Student: Which surface of the target, a Skp1-related protein from Spirurina, does this minibinder cover? Here are the sequences.

Target: MTSETDITQSDKRSINLLSLDGEKITVDMDVISQSKTIKNMLTDLLIDQVDESQPAFDLPIELPAKTIKKVLEWCTHQAHLTVEAAKSEEERVWRQNFLALPDNKELFELVQAANYLDVSDLLSSGCKTISNHIKGKTVEELRAFFNIENDFTPEEEARIRAENAWCEM

Starting binder: QRNFKKIFLRIIIKAMEDKGDEEVLFYYAGQYFDINPPGAKILIMIFKDLFDDDDDDDDDEEKKKKK

In silico complex, binder last:
Amino acid sequence: MTSETDITQSDKRSINLLSLDGEKITVDMDVISQSKTIKNMLTDLLIDQVDESQPAFDLPIELPAKTIKKVLEWCTHQAHLTVEAAKSEEERVWRQNFLALPDNKELFELVQAANYLDVSDLLSSGCKTISNHIKGKTVEELRAFFNIENDFTPEEEARIRAENAWCEM
Amino acid sequence: QRNFKKIFLRIIIKAMEDKGDEEVLFYYAGQYFDINPPGAKILIMIFKDLFDDDDDDDDDEEKKKKK
């Protein structure tokens, strides 16, 4: 038995991601291997070398299920792209629509998740999207666009200012 | 962490008030790095794209070689 046979068989295998809120999310290994963080975890545990007769492994991920599913939507789409399709106008539009989230909080959460999971193209595309939202705006437009609410007490605000004197507000 | 978005926006606003000096941005990202290294990485990626006119937005820079 050679390692090539094991690698070929692993292309169809699934793994369970266990979200922070306790949901099991079953995903194909070729989809989730786009996360370098998870790929390294699986390699360190030698799970990518086991055959299909073994039970699916539960891998805890410290992210909400909703966020994990959004990352997997990206990875699933990317797994089906050809090199030509990846350069297409249709792919550019797809990425724009995928990142056109209704709430900027969700965009920031997705970018943080992409960074944690080391999904490079999602991270880069998300950062570009945030940058595009910022370009050309005045300070007042940024405050309005990002809908910053003051939710600190005066005491909390003073402490944060003292800890972040370089970032006066 | 729990206030990343708010801290991020404060840093961005401060940098814009200082005319977007790249060294100022990296100084503030450096201060944030001690608190939240993953967040600081995101900050730096956004800052580079925000102030970069030649390598990231364009068709990959071979165009100015012809001058």

Tutor: It covers a largely hydrophobic patch of helices and loops in the target's C-terminal half. Binder helix 1 lies along F108, I134, F146 and I148, while helix 3 runs from N115 past C127 to K135. Residues numbered above 100 belong to the target, and mutations are always in the binder. Every structure and effect on binding here is computed, not measured.

Student: What does R10V do? R10, in helix 1, only grazes F152 and I160.

Tutor: It is expected to hurt, and the mutant has no reliable pose. Such light contacts explain little, though valine's poor fit to helices may matter.

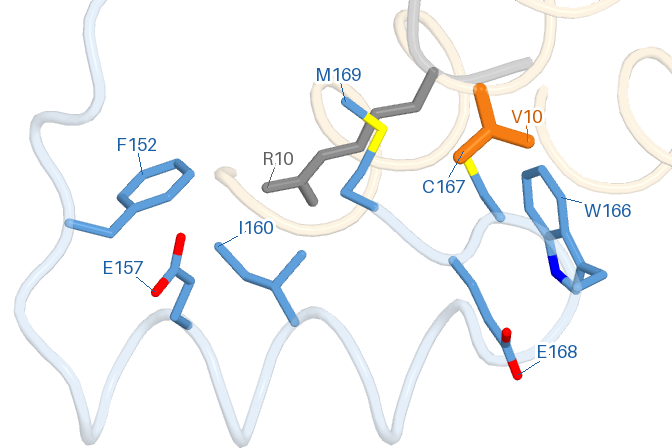
R10V overlaid on the earlier pose near target F152 and I160, with the old side chain gray, the new one orange and target residues blue. Each close-up shows one of several predicted models, with close polar atoms joined by dashes; the discussion ignores those that don't recur across predictions.

Student: How about K14T, D49Y and L50F? K14 has no steady contact. In helix 3, D49 forms salt bridges with K128 and K135 and hydrogen-bonds to S131, while L50 rests on I134 and K135.

Tutor: Together they are expected to hurt badly. No trustworthy pose emerges. Neighboring aromatic rings may crowd this end of the helix, but the blame can't be divided.

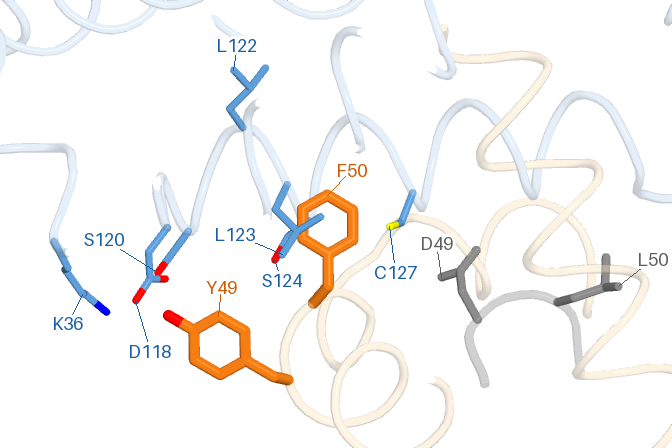
D49Y and L50F overlaid on the earlier pose, with target L123, S124 and C127.

Student: And I42L? That helix 3 isoleucine sits against V111, Q112 and N115.

Tutor: This mutation alone is expected to hurt severely, leaving the binder's placement uncertain. Leucine is the same size but branches farther from the backbone, so the site probably depends on shape as well as hydrophobicity.

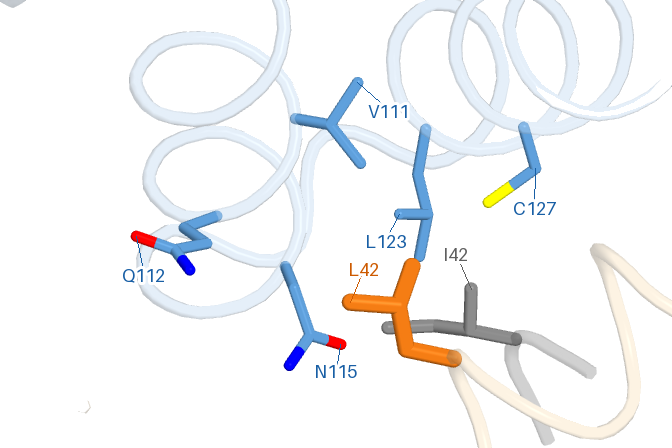
I42L beside target V111, Q112 and N115.

Student: F8, in helix 1, leans on F108. What happens with F8V?

Tutor: Predicted binding suffers, and there is no dependable pose. With these neighbors, losing the large ring may leave a gap beside F108.

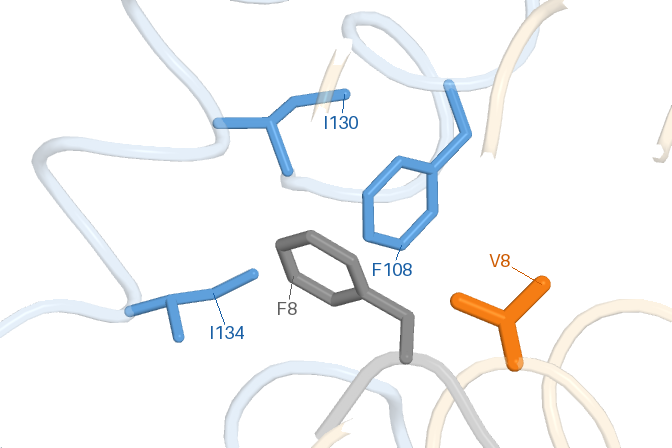
F8V near target F108, I130 and I134.

Student: What about F8Y, I13T and D49N? Besides the F8 and D49 contacts, that involves I13 against V139 and R143.

Tutor: The set is expected to hurt, again without a settled pose. Added hydroxyls on helix 1's hydrophobic face could be costly, although no mutation is isolated.

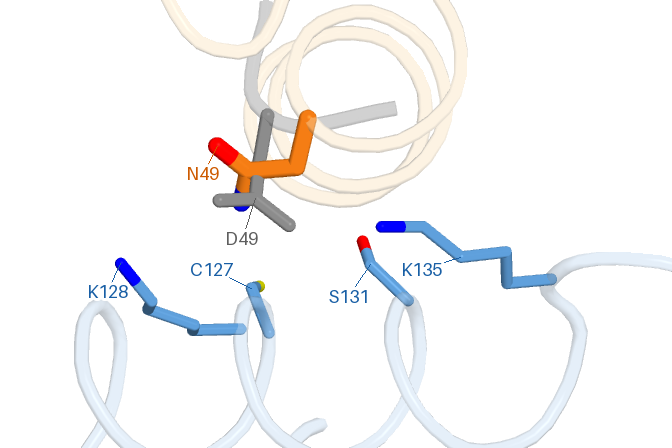
D49N near target K128, S131 and K135.

Student: Take K5F, L9S and I12H, all in helix 1. K5 touches F108 and hydrogen-bonds to the F146 backbone, L9 meets F146 and I148, and I12 meets I134.

Tutor: Weaker binding is expected, and the pose is unresolved. Serine and histidine plausibly make poor partners for those nonpolar side chains.

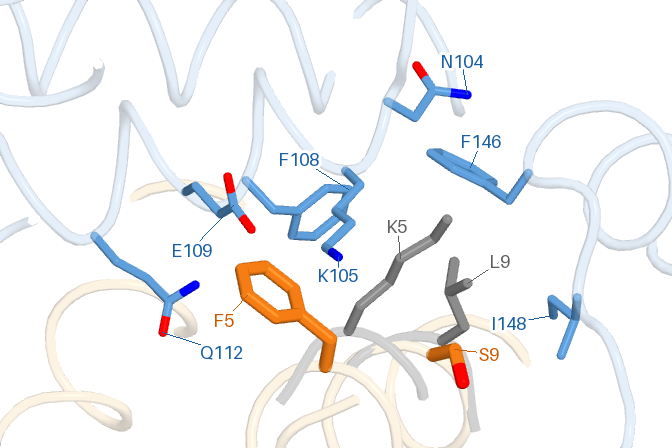
K5F and L9S overlaid on the earlier pose near target F108, F146 and I148.

Student: And K6R, I7V and L9Q? K6 pairs with D151 and touches F152, I7 has no stable partner, and L9 lies on F146 and I148.

Tutor: These are expected to hurt too, with no convincing pose. The first two are conservative, so I suspect the polar residue at 9, without proof.

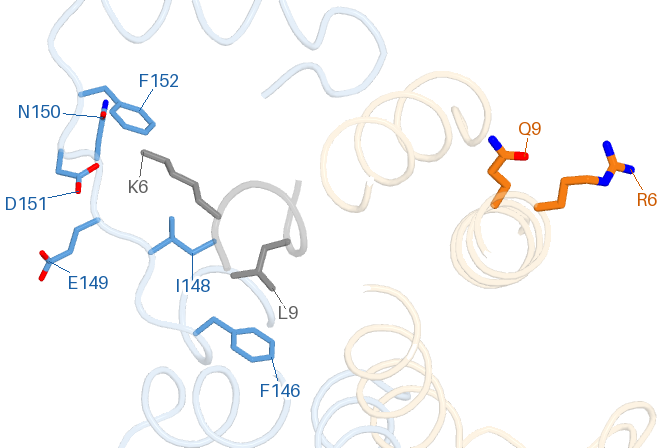
K6R and L9Q overlaid on the earlier pose near target F146, I148 and D151.

Student: What about K5Q alone, replacing the lysine that reaches F108 and the F146 backbone?

Tutor: It is expected to help, and becomes the best design so far. Q5 stays on F108 without that hydrogen bond, and binder M16 gains V139. A neutral side chain may sit more comfortably near the target's K105.

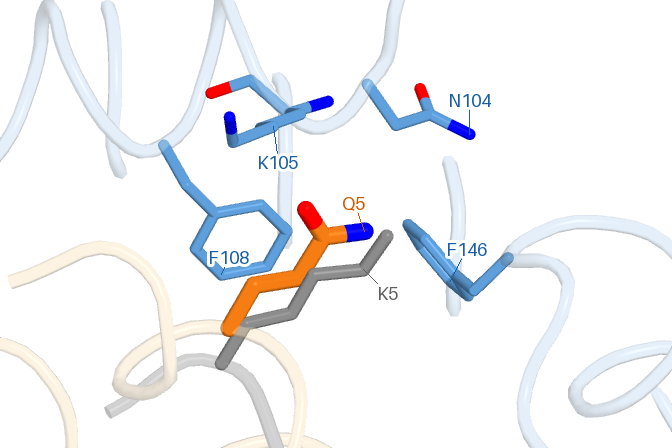
K5Q among target N104, K105, F108 and F146.

Student: On that design, what do K6E, D49L and L50G do? K6 now has no steady contact, D49 retains its salt bridges, and L50 touches S131, I134 and K135.

Tutor: They are expected to hurt. The pose shifts and binder F4 leaves F108. E6 brushes I148 and L49 meets C127 and K128, but G50 offers only a backbone hydrogen bond to S131. Losing leucine's cover over I134 is one likely cost.

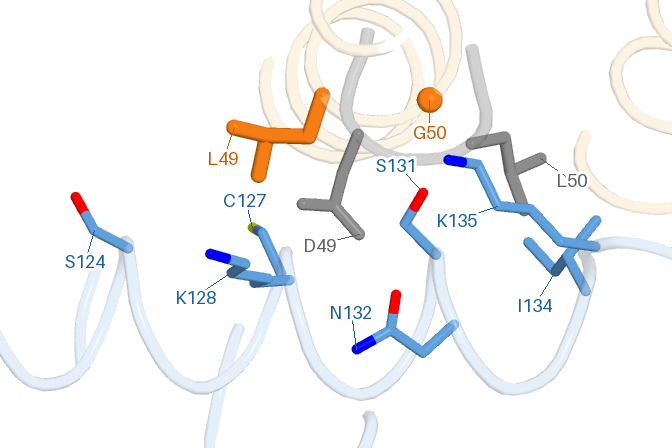
D49L and L50G near target C127, K128, S131 and I134.

Student: Consider F8V, L9I and F33Y. Here F8 touches F108 and I130, L9 touches F146 and I148, and F33 in helix 2 has no lasting contact.

Tutor: This combination is expected to help and is carried forward as the best design so far. V8 keeps F108, I9 adds F108 and I134, and Y33 stays clear. D49 loses its salt bridge to K128. Since F8V alone was unfavorable earlier, context seems to matter: I9 may fill space the ring vacates, and Q5 is now present too.

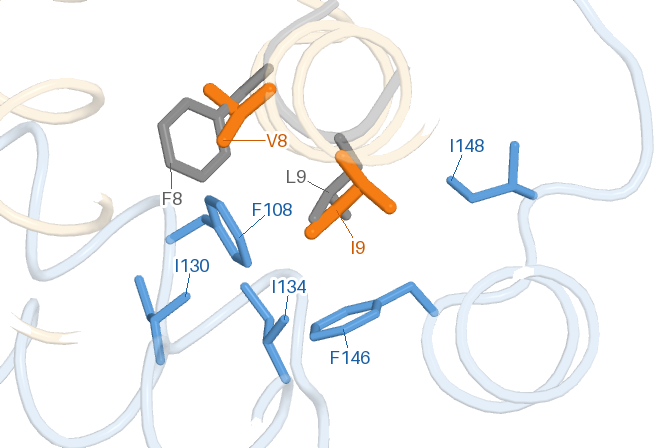
F8V and L9I near target F108, I134, F146 and I148.

Student: What of E17Y, Q31F and I35N? E17 skims V139 and R143. In helix 2, Q31 has no steady partner and I35 grazes N164.

Tutor: Expect them to hurt a great deal. Y17 only brushes V139, R143 and E157, F31 and N35 hold nothing, and binder I13 loses L142. Removing a negative charge near R143 may contribute, but the contacts hardly explain so large a drop.

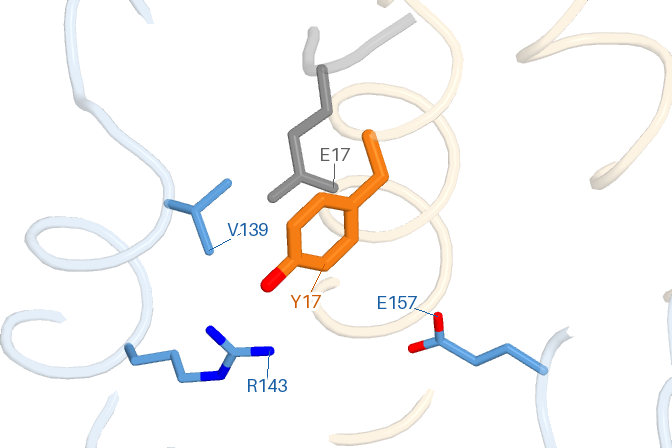
E17Y near target V139, R143 and E157.

Student: And F4L, I46L and L50M? F4 lies on F108 and Q112, I46 on C127 and I130 with a backbone hydrogen bond to S131, and L50 on I134 and K135.

Tutor: The trio is expected to hurt. L4 and L46 keep their packing partners, but the hydrogen bond goes, M50 loses K135, and so does the salt bridge from binder D53. The end of helix 3 may be seated less well.

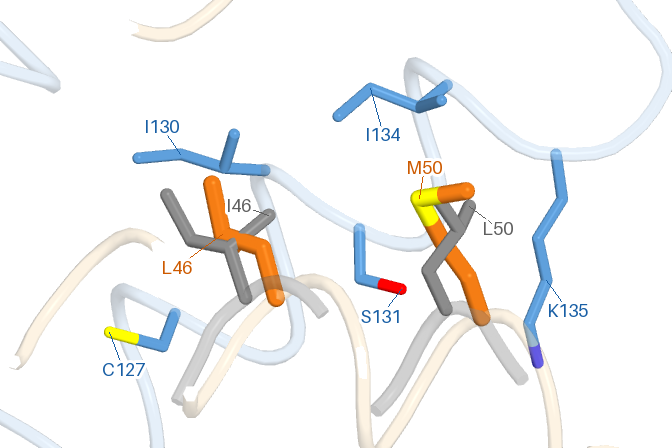
I46L and L50M near target C127, I130, I134 and K135.

Student: What does D55E do, in a loop with no regular target contact?

Tutor: It is expected to make little difference and isn't kept. E55 also stays clear, with the same charge.

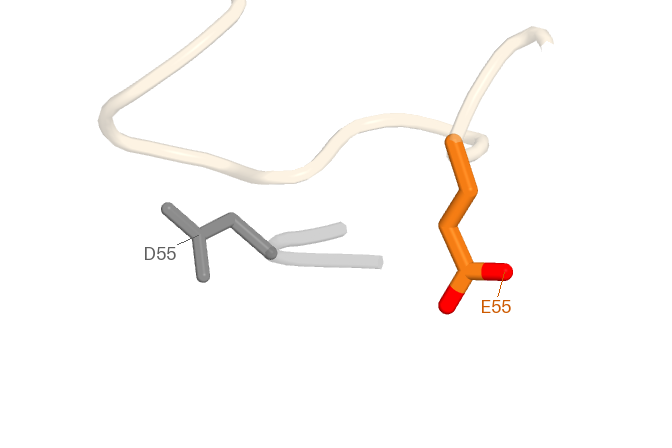
D55E with the old binder overlaid on the new pose, and no target residue near enough to draw.

Student: And M16K, where helix 1 meets V139 and L142?

Tutor: Predicted binding is about level, so M16 stays. K16 holds L142, presumably through its hydrocarbon stem, but loses V139. Binder E17 gains a salt bridge to R143 while D53 loses its own to K135, so the changes may cancel.

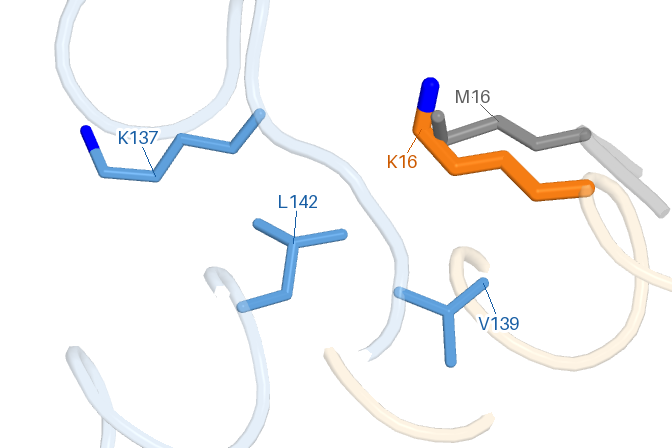
M16K near target K137, V139 and L142.

Student: Y27 in helix 2 has no persistent contact. What about Y27F?

Tutor: No real change is expected, and it isn't adopted. F27 doesn't engage the target either, suggesting the hydroxyl matters little.

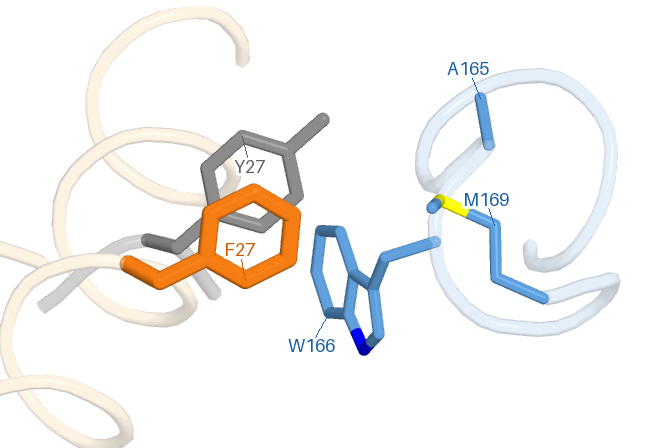
Y27F with target A165, W166 and M169.

Student: How do K6L, Q31M and I46V fare? K6 now touches I148 and F152, Q31 is free, and I46 sits on C127 and I130.

Tutor: They are expected to hurt. In a shifted pose, L6 loses F152, M31 finds R159 and I160, and V46 touches C127, I130 and S131. Valine may underfill its site, though the contacts single out no culprit.

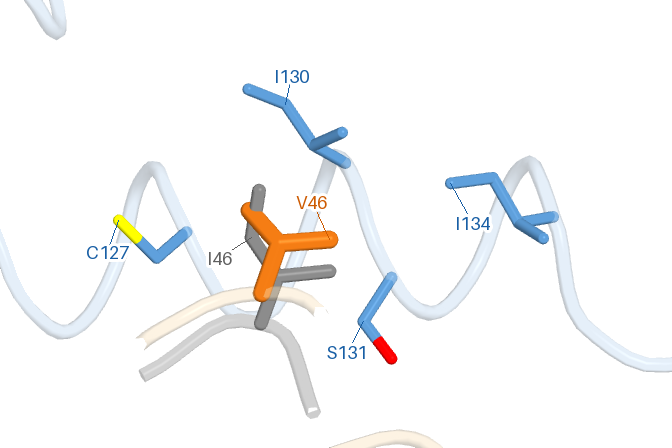
I46V near target C127, I130 and S131.

Student: What about Q1S, I9A and D49L? Q1 has no steady contact, I9 spans F108, I134, F146 and I148, and D49 touches K128 and hydrogen-bonds to its backbone.

Tutor: These are expected to help, giving a new best design so far. S1 grazes Q112, A9 keeps F146 and I148, and binder R10 and I13 gain I148. L49 lies on C127 and K128. Alanine may let helix 1 settle against I148 while leucine extends helix 3's hydrophobic face, but neither is tested alone.

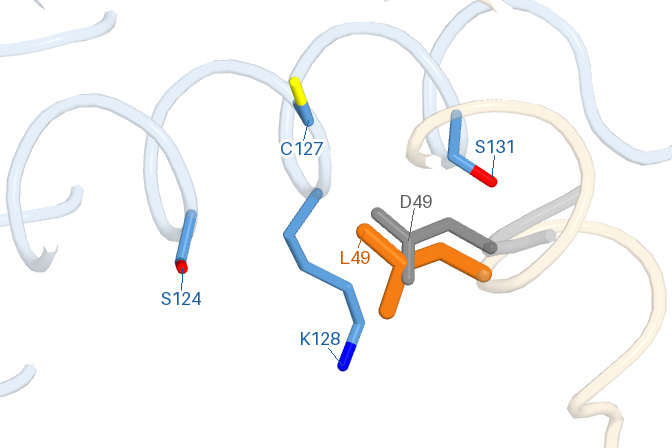
D49L near target C127, K128 and S131.

Student: Then A9I, Y32N and P38S? A9 touches F146 and I148, Y32 has no stable target contact, and P38's backbone hydrogen-bonds to N115.

Tutor: They are expected to hurt greatly. I9 regains F108 and I134 and S38 adds a hydrogen bond to N115, yet the pose shifts and I13 loses I148. Isoleucine at 9 served in an earlier best design, so losing Y32 or the proline starting helix 3 may disturb the binder's own shape.

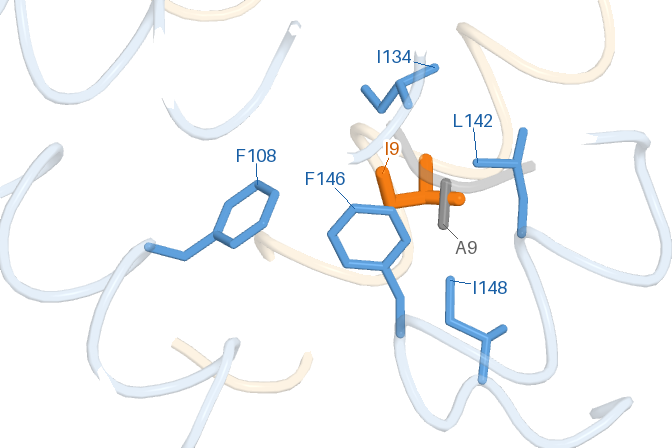
A9I among target F108, I134, F146 and I148.

Student: And L50G alone? L50 covers I134 and K135, with its backbone bonded to S131.

Tutor: It is expected to hurt. G50 keeps the hydrogen bond but loses the packing, and glycine also tends to loosen helices. This may partly explain why D49L fared poorly when combined with it.

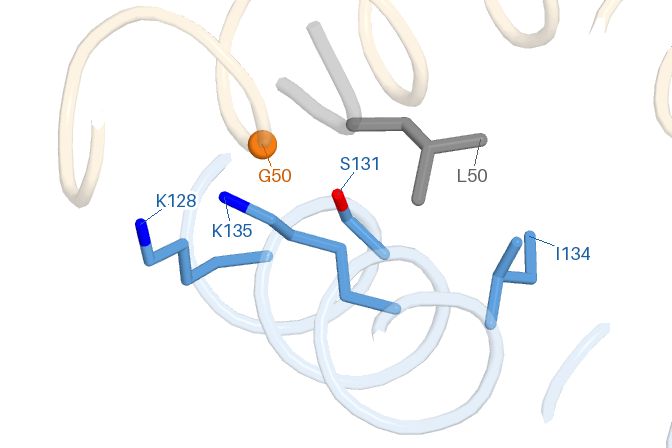
L50G near target S131, I134 and K135.

Student: Which design is best overall?

Tutor: The one carrying Q1S, K5Q, F8V, L9A, F33Y and D49L. It is predicted to bind far better than the start, with a confidently modelled interface.

Final binder: SRNFQKIVARIIIKAMEDKGDEEVLFYYAGQYYDINPPGAKILIMIFKLLFDDDDDDDDDEEKKKKK

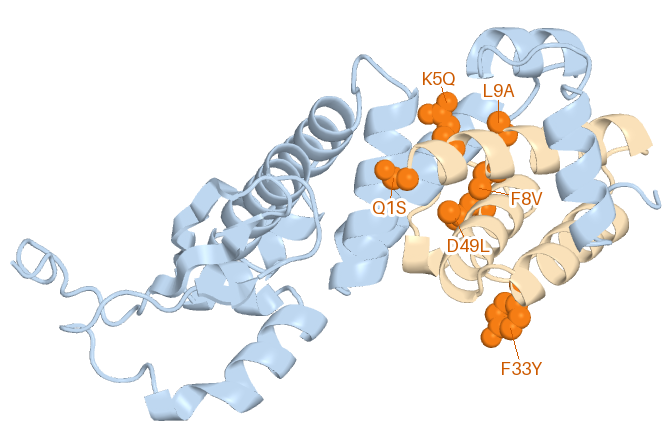
The final complex, with the target pale blue, the binder pale orange and side chains that differ from the start as orange spheres.

Student: So what does this target want from a binder?

Tutor: The predictions favor two helices presenting well-fitted hydrophobic faces. On helix 1, F4, a neutral Q5 and V8 gather around F108, a small nonpolar residue at 9 meets F146 and I148, and I12 and I13 cover I134 and L142. R10 reaches I148 and F152, and E17 pairs with R143. On helix 3, the clearest preferences are isoleucine at 42, against V111, Q112 and N115, and leucine at 50, over I134 and K135. Between them, M45, I46 and L49 surround C127. Positions 16, 27 and 55 tolerate the swaps tried.

The predictions argue against leucine at 42, glycine at 50, valine at 10, and shrinking F8 without changes nearby. With less certainty, since these came in combinations, they also disfavor polar residues at 9, paired aromatics at 49 and 50, and replacing Y32 and P38.